Researcher: A phenylalanine marks one end of the helical binding site on our target, a hemerythrin-like domain-containing protein from Ignavibacteriota.

The target sequence is: MQFLEWNDTYNIGVKEIDNQHRGLFDIISKLFTSRMVEPDGKYFFLTLNKFAEYAQVHFSTEERYMQEAQYPKFEEHQREHNLFIAQVLQYVREVQNKKPDIENKTLVFLKEWYLAHILGTDRDLEIFFKTKGFK

The starting minibinder, 78 residues long, is: SLAKVIKKMAKKLKKNPDAVDEAIDFLKKLGESDDDDDEEVAKLIRELLFQAIRARVLLFIRENLDDDDDDDDDDDDD

How do they meet?

Modeller: The binder's third helix lies along the target's helices, with its second helix beside target R93. All structures and binding effects here come from a predictive model, not from laboratory measurement. Each round mutates the best design so far, and its mutations carry forward only if the variant beats that design.

Researcher: Round 1 is L27R+A42E+R54L. What do those binder residues touch?

Modeller: A42 rests against target Q78, while L27 and R54 have no stable partner. Computed binding goes down sharply, and the variant has no reliable pose. Glutamate may crowd the interface, or arginine at 27 may disturb the binder's fold.

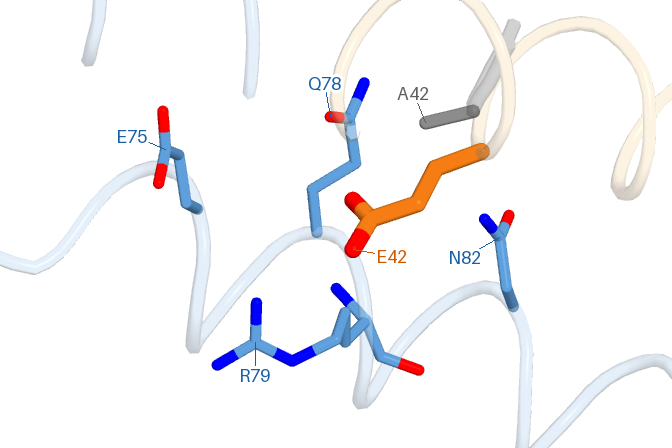
A42E overlaid on the earlier pose, with the old side chain gray, the new one orange, and target E75, Q78, R79 and N82 blue. Throughout, dashed lines are the polar contacts of just the one model drawn; only those that persist from model to model count as bonds in the text.

Researcher: What about R46L+I53N+F60W in round 2?

Modeller: R46 forms a salt bridge with target E63, hydrogen-bonds to its N82 and touches its Q56. I53 meets target A52 and L89, and F60 meets target F45. The variant is far inferior by the score. Its placement is uncertain, but removing a charge pair and making a hydrophobic contact polar could both be costly.

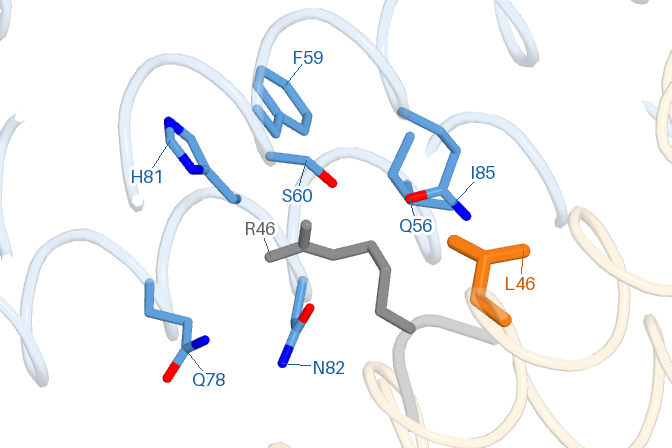
R46L overlaid on the earlier pose, near target Q56, F59, H81 and N82.

Researcher: Round 3 brings A52N+R56I+I61P.

Modeller: Binder A52 grazes target L89, R56 lies against target V92 near the like charge of target R93, and I61 has no steady contact. The combination is predicted to impair binding. No dependable pose emerges. Proline may distort the third helix, though its effect is not isolated.

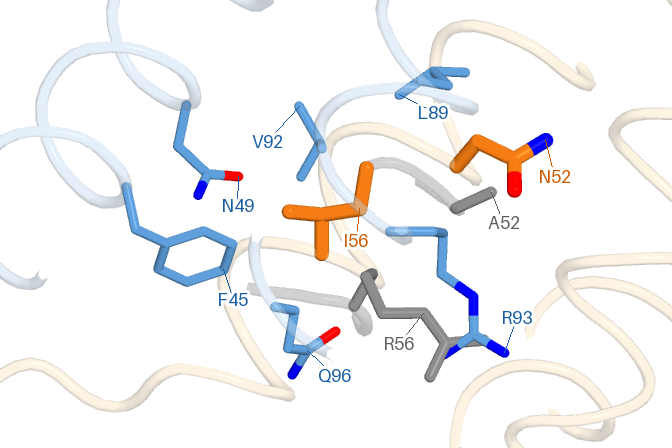
R56I and A52N with target L89, V92, R93 and Q96.

Researcher: And F50H+A52W in round 4?

Modeller: Binder F50 and A52 only brush target Q56 and L89, respectively. This pair underperforms badly in silico. The new contacts cannot be assigned, but tryptophan may need much more room than alanine leaves.

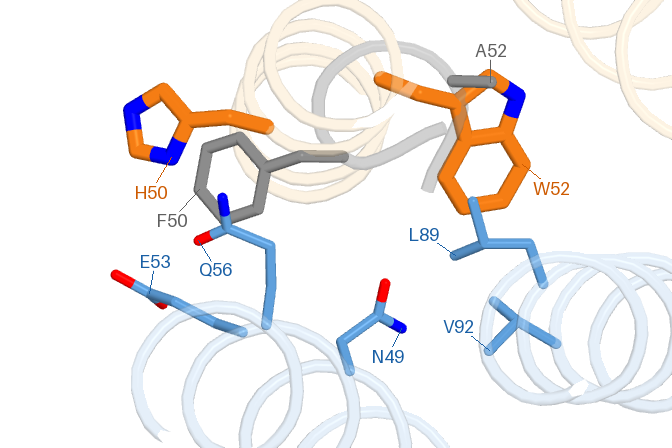
A52W and F50H with target N49, E53, Q56 and L89.

Researcher: How does round 5, I24D+E39T+L65Q, fare?

Modeller: I24 sits against target L89 and R93, E39 hydrogen-bonds to target Q67, and L65 has no regular partner. Computed binding goes down, leaving the pose unresolved. Aspartate might seem suited to a nearby arginine, but it probably replaces isoleucine poorly against a leucine.

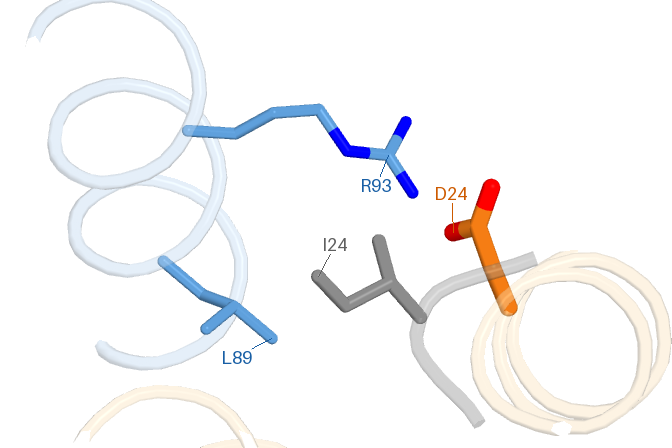
I24D overlaid on the earlier pose, beside target L89 and R93.

Researcher: Round 6 is R46Q+R54L.

Modeller: R46 pairs with target E63, whereas R54 makes no lasting contact. The variant is inferior by the score and cannot be placed with confidence. Glutamine can still hydrogen-bond, but it lacks arginine's charge and reach, which may matter here.

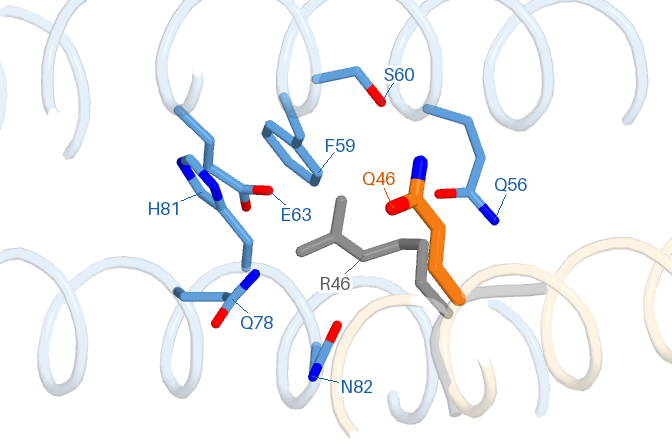
R46Q overlaid on the earlier pose, near target Q56, E63 and N82.

Researcher: What happens with I24L+L49I in round 7?

Modeller: I24 touches target L89 and R93, and L49 lies across target N82, I85 and A86. These swaps are predicted to impair binding. There is no trustworthy pose, but since both preserve size and hydrophobicity, side-chain branching may matter at one or both positions.

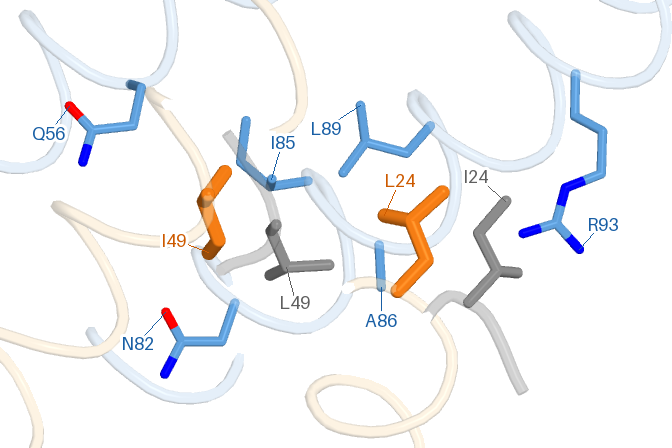
L49I and I24L with target N82, I85, A86, L89 and R93.

Researcher: Round 8 introduces tyrosines, F50Y+F60Y.

Modeller: F50 skims target Q56, and F60 leans on target F45. The variant underperforms in silico, with its geometry unsettled. One possibility is that an added hydroxyl becomes buried without a hydrogen-bond partner.

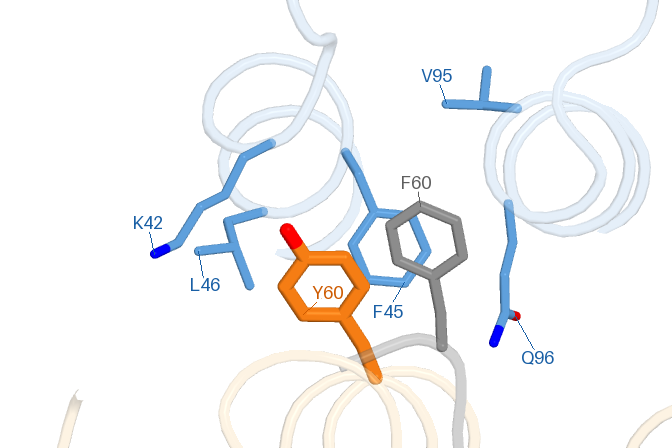
F60Y with target F45, L46, V95 and Q96.

Researcher: What does R46V+V57S do in round 9?

Modeller: R46 reaches target Q56, E63 and N82, while V57 touches target N49. Computed binding goes down. Without a firm pose I can only infer the cause: valine cannot form the salt bridge, and serine offers less nonpolar surface.

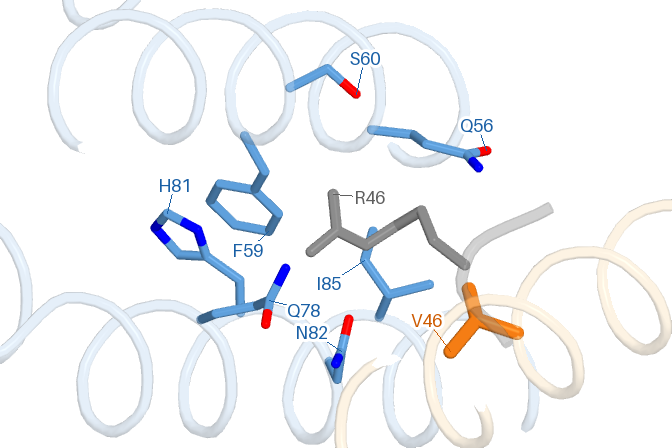
R46V with target Q56, F59, H81, N82 and I85.

Researcher: Round 10 is F60W+E63A.

Modeller: F60 contacts target F45, and the binder's own E63 hydrogen-bonds to target Q96. The pair is inferior by the score, and no clear pose results. The larger ring may fit poorly, or the missing hydrogen bond may contribute.

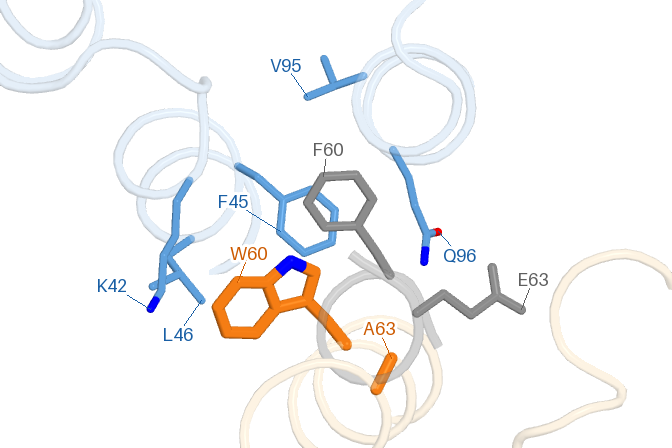
F60W and E63A with target F45, V95 and Q96.

Researcher: And round 11, I24V+R46N+L49I?

Modeller: I24 covers target L89 and R93, R46 bridges to target E63, and L49 meets target N82, I85 and A86. Together the mutations are predicted to impair binding. The new interface is uncertain, though shorter side chains at 24 and 46 may fail to reach those partners.

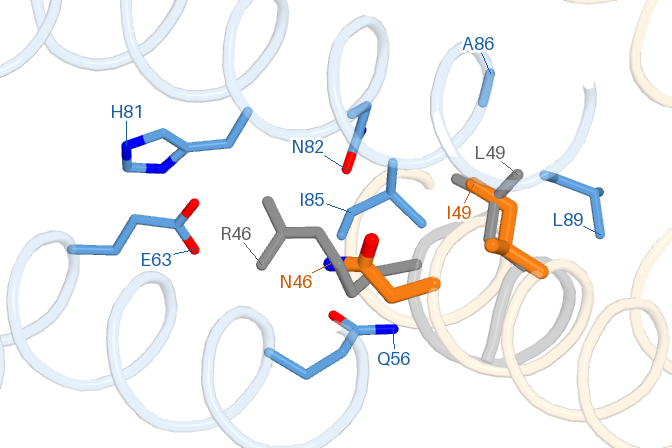
R46N and L49I overlaid on the earlier pose, near target E63, N82, I85 and A86.

Researcher: Round 12 combines R46N+R54T+I61M.

Modeller: Of these, only R46 steadily engages the target, at its Q56, E63 and N82. Computed binding goes down steeply, again without a credible pose. Losing that polar network is a plausible cause, but the other mutations may add to it. The starting sequence remains the best design so far.

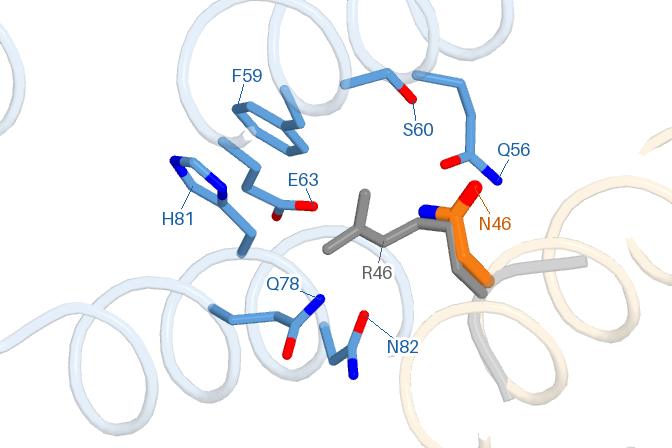
R46N overlaid on the earlier pose, near target Q56, F59, E63 and N82.

Researcher: What about E39P+E63K+L65Y in round 13?

Modeller: Binder E39 and E63 hydrogen-bond to target Q67 and Q96, respectively, and L65 has no stable contact. The variant is far superior by the score and becomes the best design so far.

P39 now rests on target F74, with a backbone hydrogen bond to target Q78. Y65 lies against target D40 and K42 and hydrogen-bonds to the backbone of that aspartate, while K63 has no steady partner. The pose also shifts. R46 gains packing against target H81, N82 and I85, L49 leaves target N82, and binder D21 and D25 lose their salt bridges to target R93. Proline is well tolerated at a helix's start, and the gain may come from securing both ends of this helix, but no single mutation can take the credit.

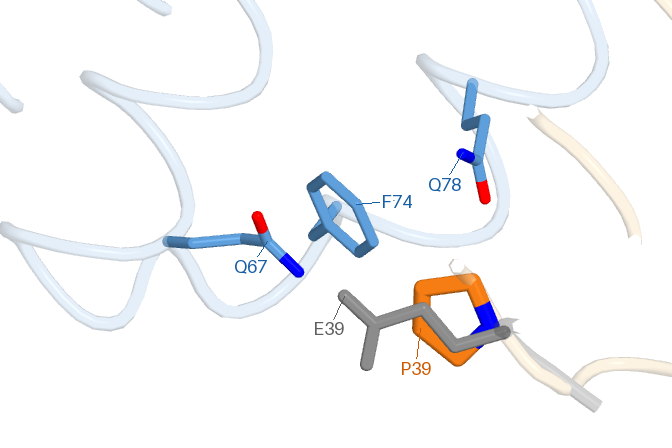
E39P with target Q67, F74 and Q78.

Researcher: Round 14 adds F50I+R56L to that design.

Modeller: In the shifted pose, F50 touches target A52 and E53. R56 lies against target V92 and R93 and hydrogen-bonds to target Q96. The pair is predicted to improve binding, and both mutations carry forward.

I50 fits against target A52, Q56 and I85, and L56 keeps the packing with target V92 and R93. V57 trades target V92 for target L46, and Y65 gains a hydrogen bond to the backbone of target K42. Leucine may help by removing a positive charge beside an arginine, and isoleucine may fit better than the ring, but their effects are not separated.

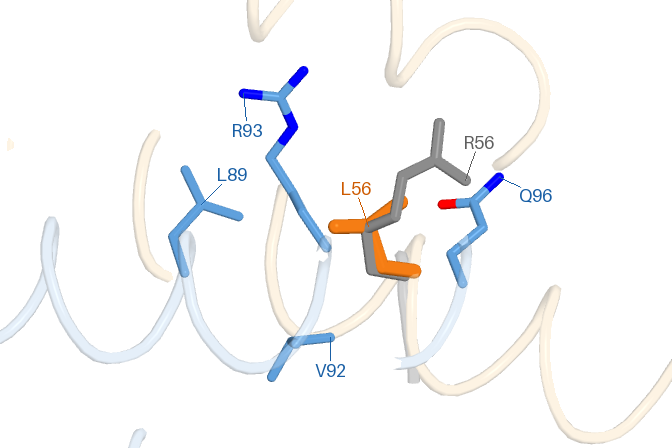
R56L with target L89, V92, R93 and Q96.

Researcher: How about K43A+I61L in round 15?

Modeller: K43 lightly brushes target Q56, S60 and Q78, and I61 now sits on target K42 and L46. Computed binding is essentially unchanged, so neither mutation is kept. A43 still grazes target Q78 and L61 retains its partners, though V57 loses target L46. The lysine seems to contribute little.

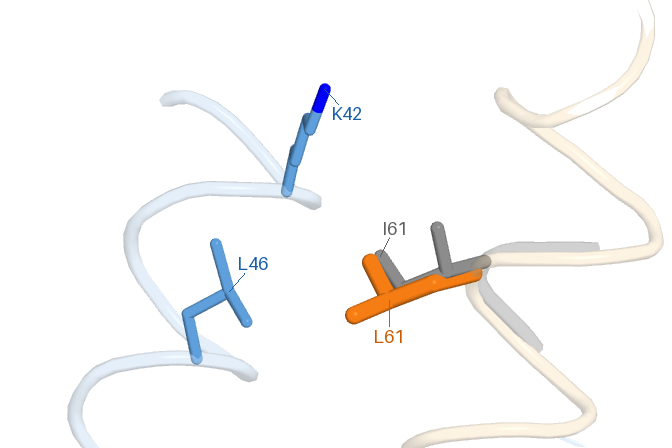
I61L with target K42 and L46.

Researcher: Round 16 is V57L+I61L.

Modeller: V57 contacts target F45, L46 and N49, next to I61 on target K42 and L46. The variant is about level by the score and is set aside. L57 exchanges target L46 for target V92, while L61 keeps the same neighbours. This patch appears to accept either set of aliphatic side chains.

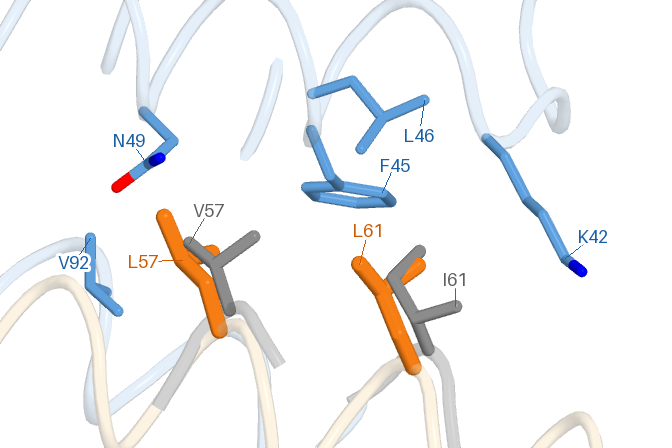
V57L and I61L with target K42, F45, L46, N49 and V92.

Researcher: What follows from A42D+D70A in round 17?

Modeller: A42 touches target Q78 and has a backbone hydrogen bond to target N82. D70, in the binder's tail, has no fixed partner. Predicted binding holds about steady, and the pair is not adopted. D42 preserves both interactions and A70 stays unengaged, which probably explains the tie.

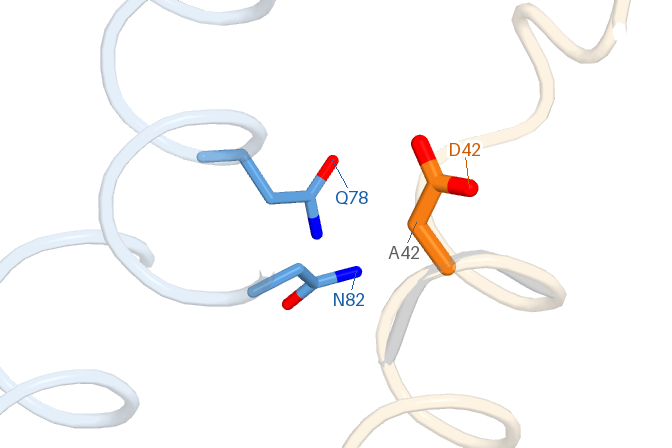
A42D with target Q78 and N82.

Researcher: Round 18 brings A23G+E47R+I61L.

Modeller: A23 has no consistent target contact, E47 skims target Q56, and I61 meets target K42 and L46. The variant underperforms heavily in silico.

The mutated positions keep much the same contacts. Elsewhere, binder D21 and D25 regain their salt bridges to target R93, binder E32 meets target L83, and V57 loses target L46. These changes do not explain so large a drop. Since I61L also appears in neutral rounds, suspicion falls on glycine loosening the second helix or on the charge reversal at 47.

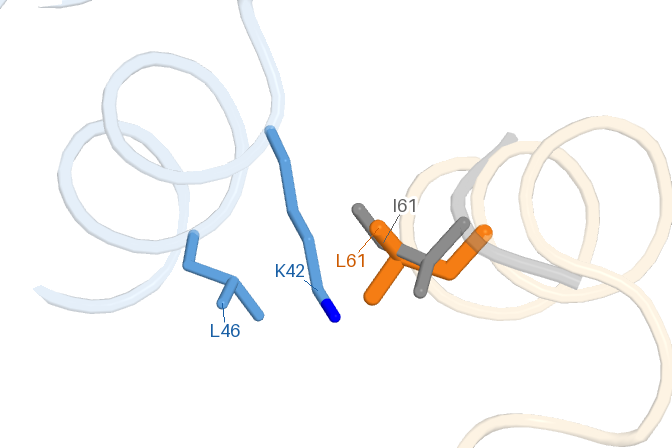
I61L beside target K42 and L46.

Researcher: And R46N+R54K in round 19?

Modeller: R46 lies among target Q56, F59, H81, N82 and I85, hydrogen-bonding to the glutamine and asparagine and pairing with target E63. R54 touches target N49. The mutations are predicted to impair binding severely.

N46 merely grazes target Q56, and K54 has no stable contact. Binder D37 picks up target E75, but V57 loses target L46 and Y65 loses its bond to the backbone of target K42. Asparagine is probably too short for the arginine's site and cannot supply its charge, although R54K may share the blame.

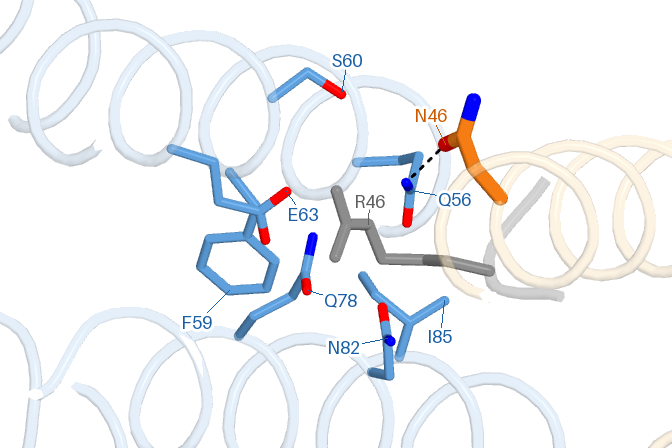
R46N with target Q56, F59, E63, N82 and I85.

Researcher: Which design is best overall?

Modeller: The one from round 14, carrying E39P+F50I+R56L+E63K+L65Y. It far outperforms the start in silico, and its interface is predicted with confidence.

Its sequence is: SLAKVIKKMAKKLKKNPDAVDEAIDFLKKLGESDDDDDPEVAKLIRELLIQAIRALVLLFIRKNYDDDDDDDDDDDDD

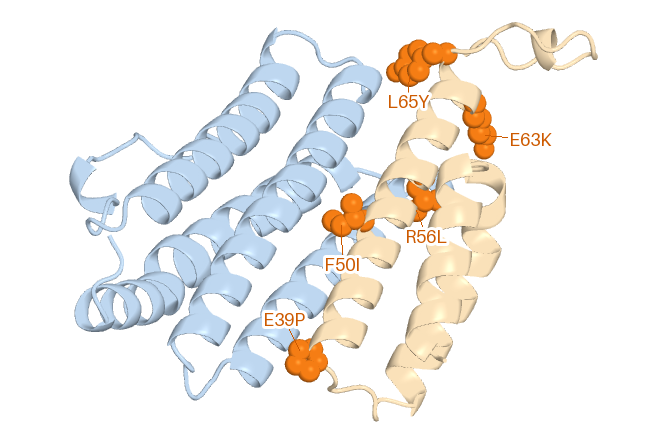
The whole final complex, with the target pale blue, the binder pale orange and side chains that differ from the start as orange spheres.

Researcher: So what does this target want from a binder?

Modeller: The predictions favor a long helix with arginine at binder position 46, where its charge meets target E63 and its side chain lies against target F59, H81 and I85. Every variant replacing it fares worse, though none changes it alone.

They also favor a hydrophobic stripe. Binder L49, I50 and I53 cover the region around target I85 and L89, I24 and L56 flank target R93, and V57, F60 and I61 cover target F45 and L46. Leucine seems acceptable at 57 and 61. At the helix ends, the favored design has proline at 39 against target F74 and tyrosine at 65 beside target D40 and K42.

With the caution that mutations come in groups, the predictions argue against polar residues in that stripe, bulk at binder position 52, larger rings at 60, and proline or glycine well inside a helix. They also suggest that salt bridges to target R93 are dispensable when the long helix is well packed from end to end.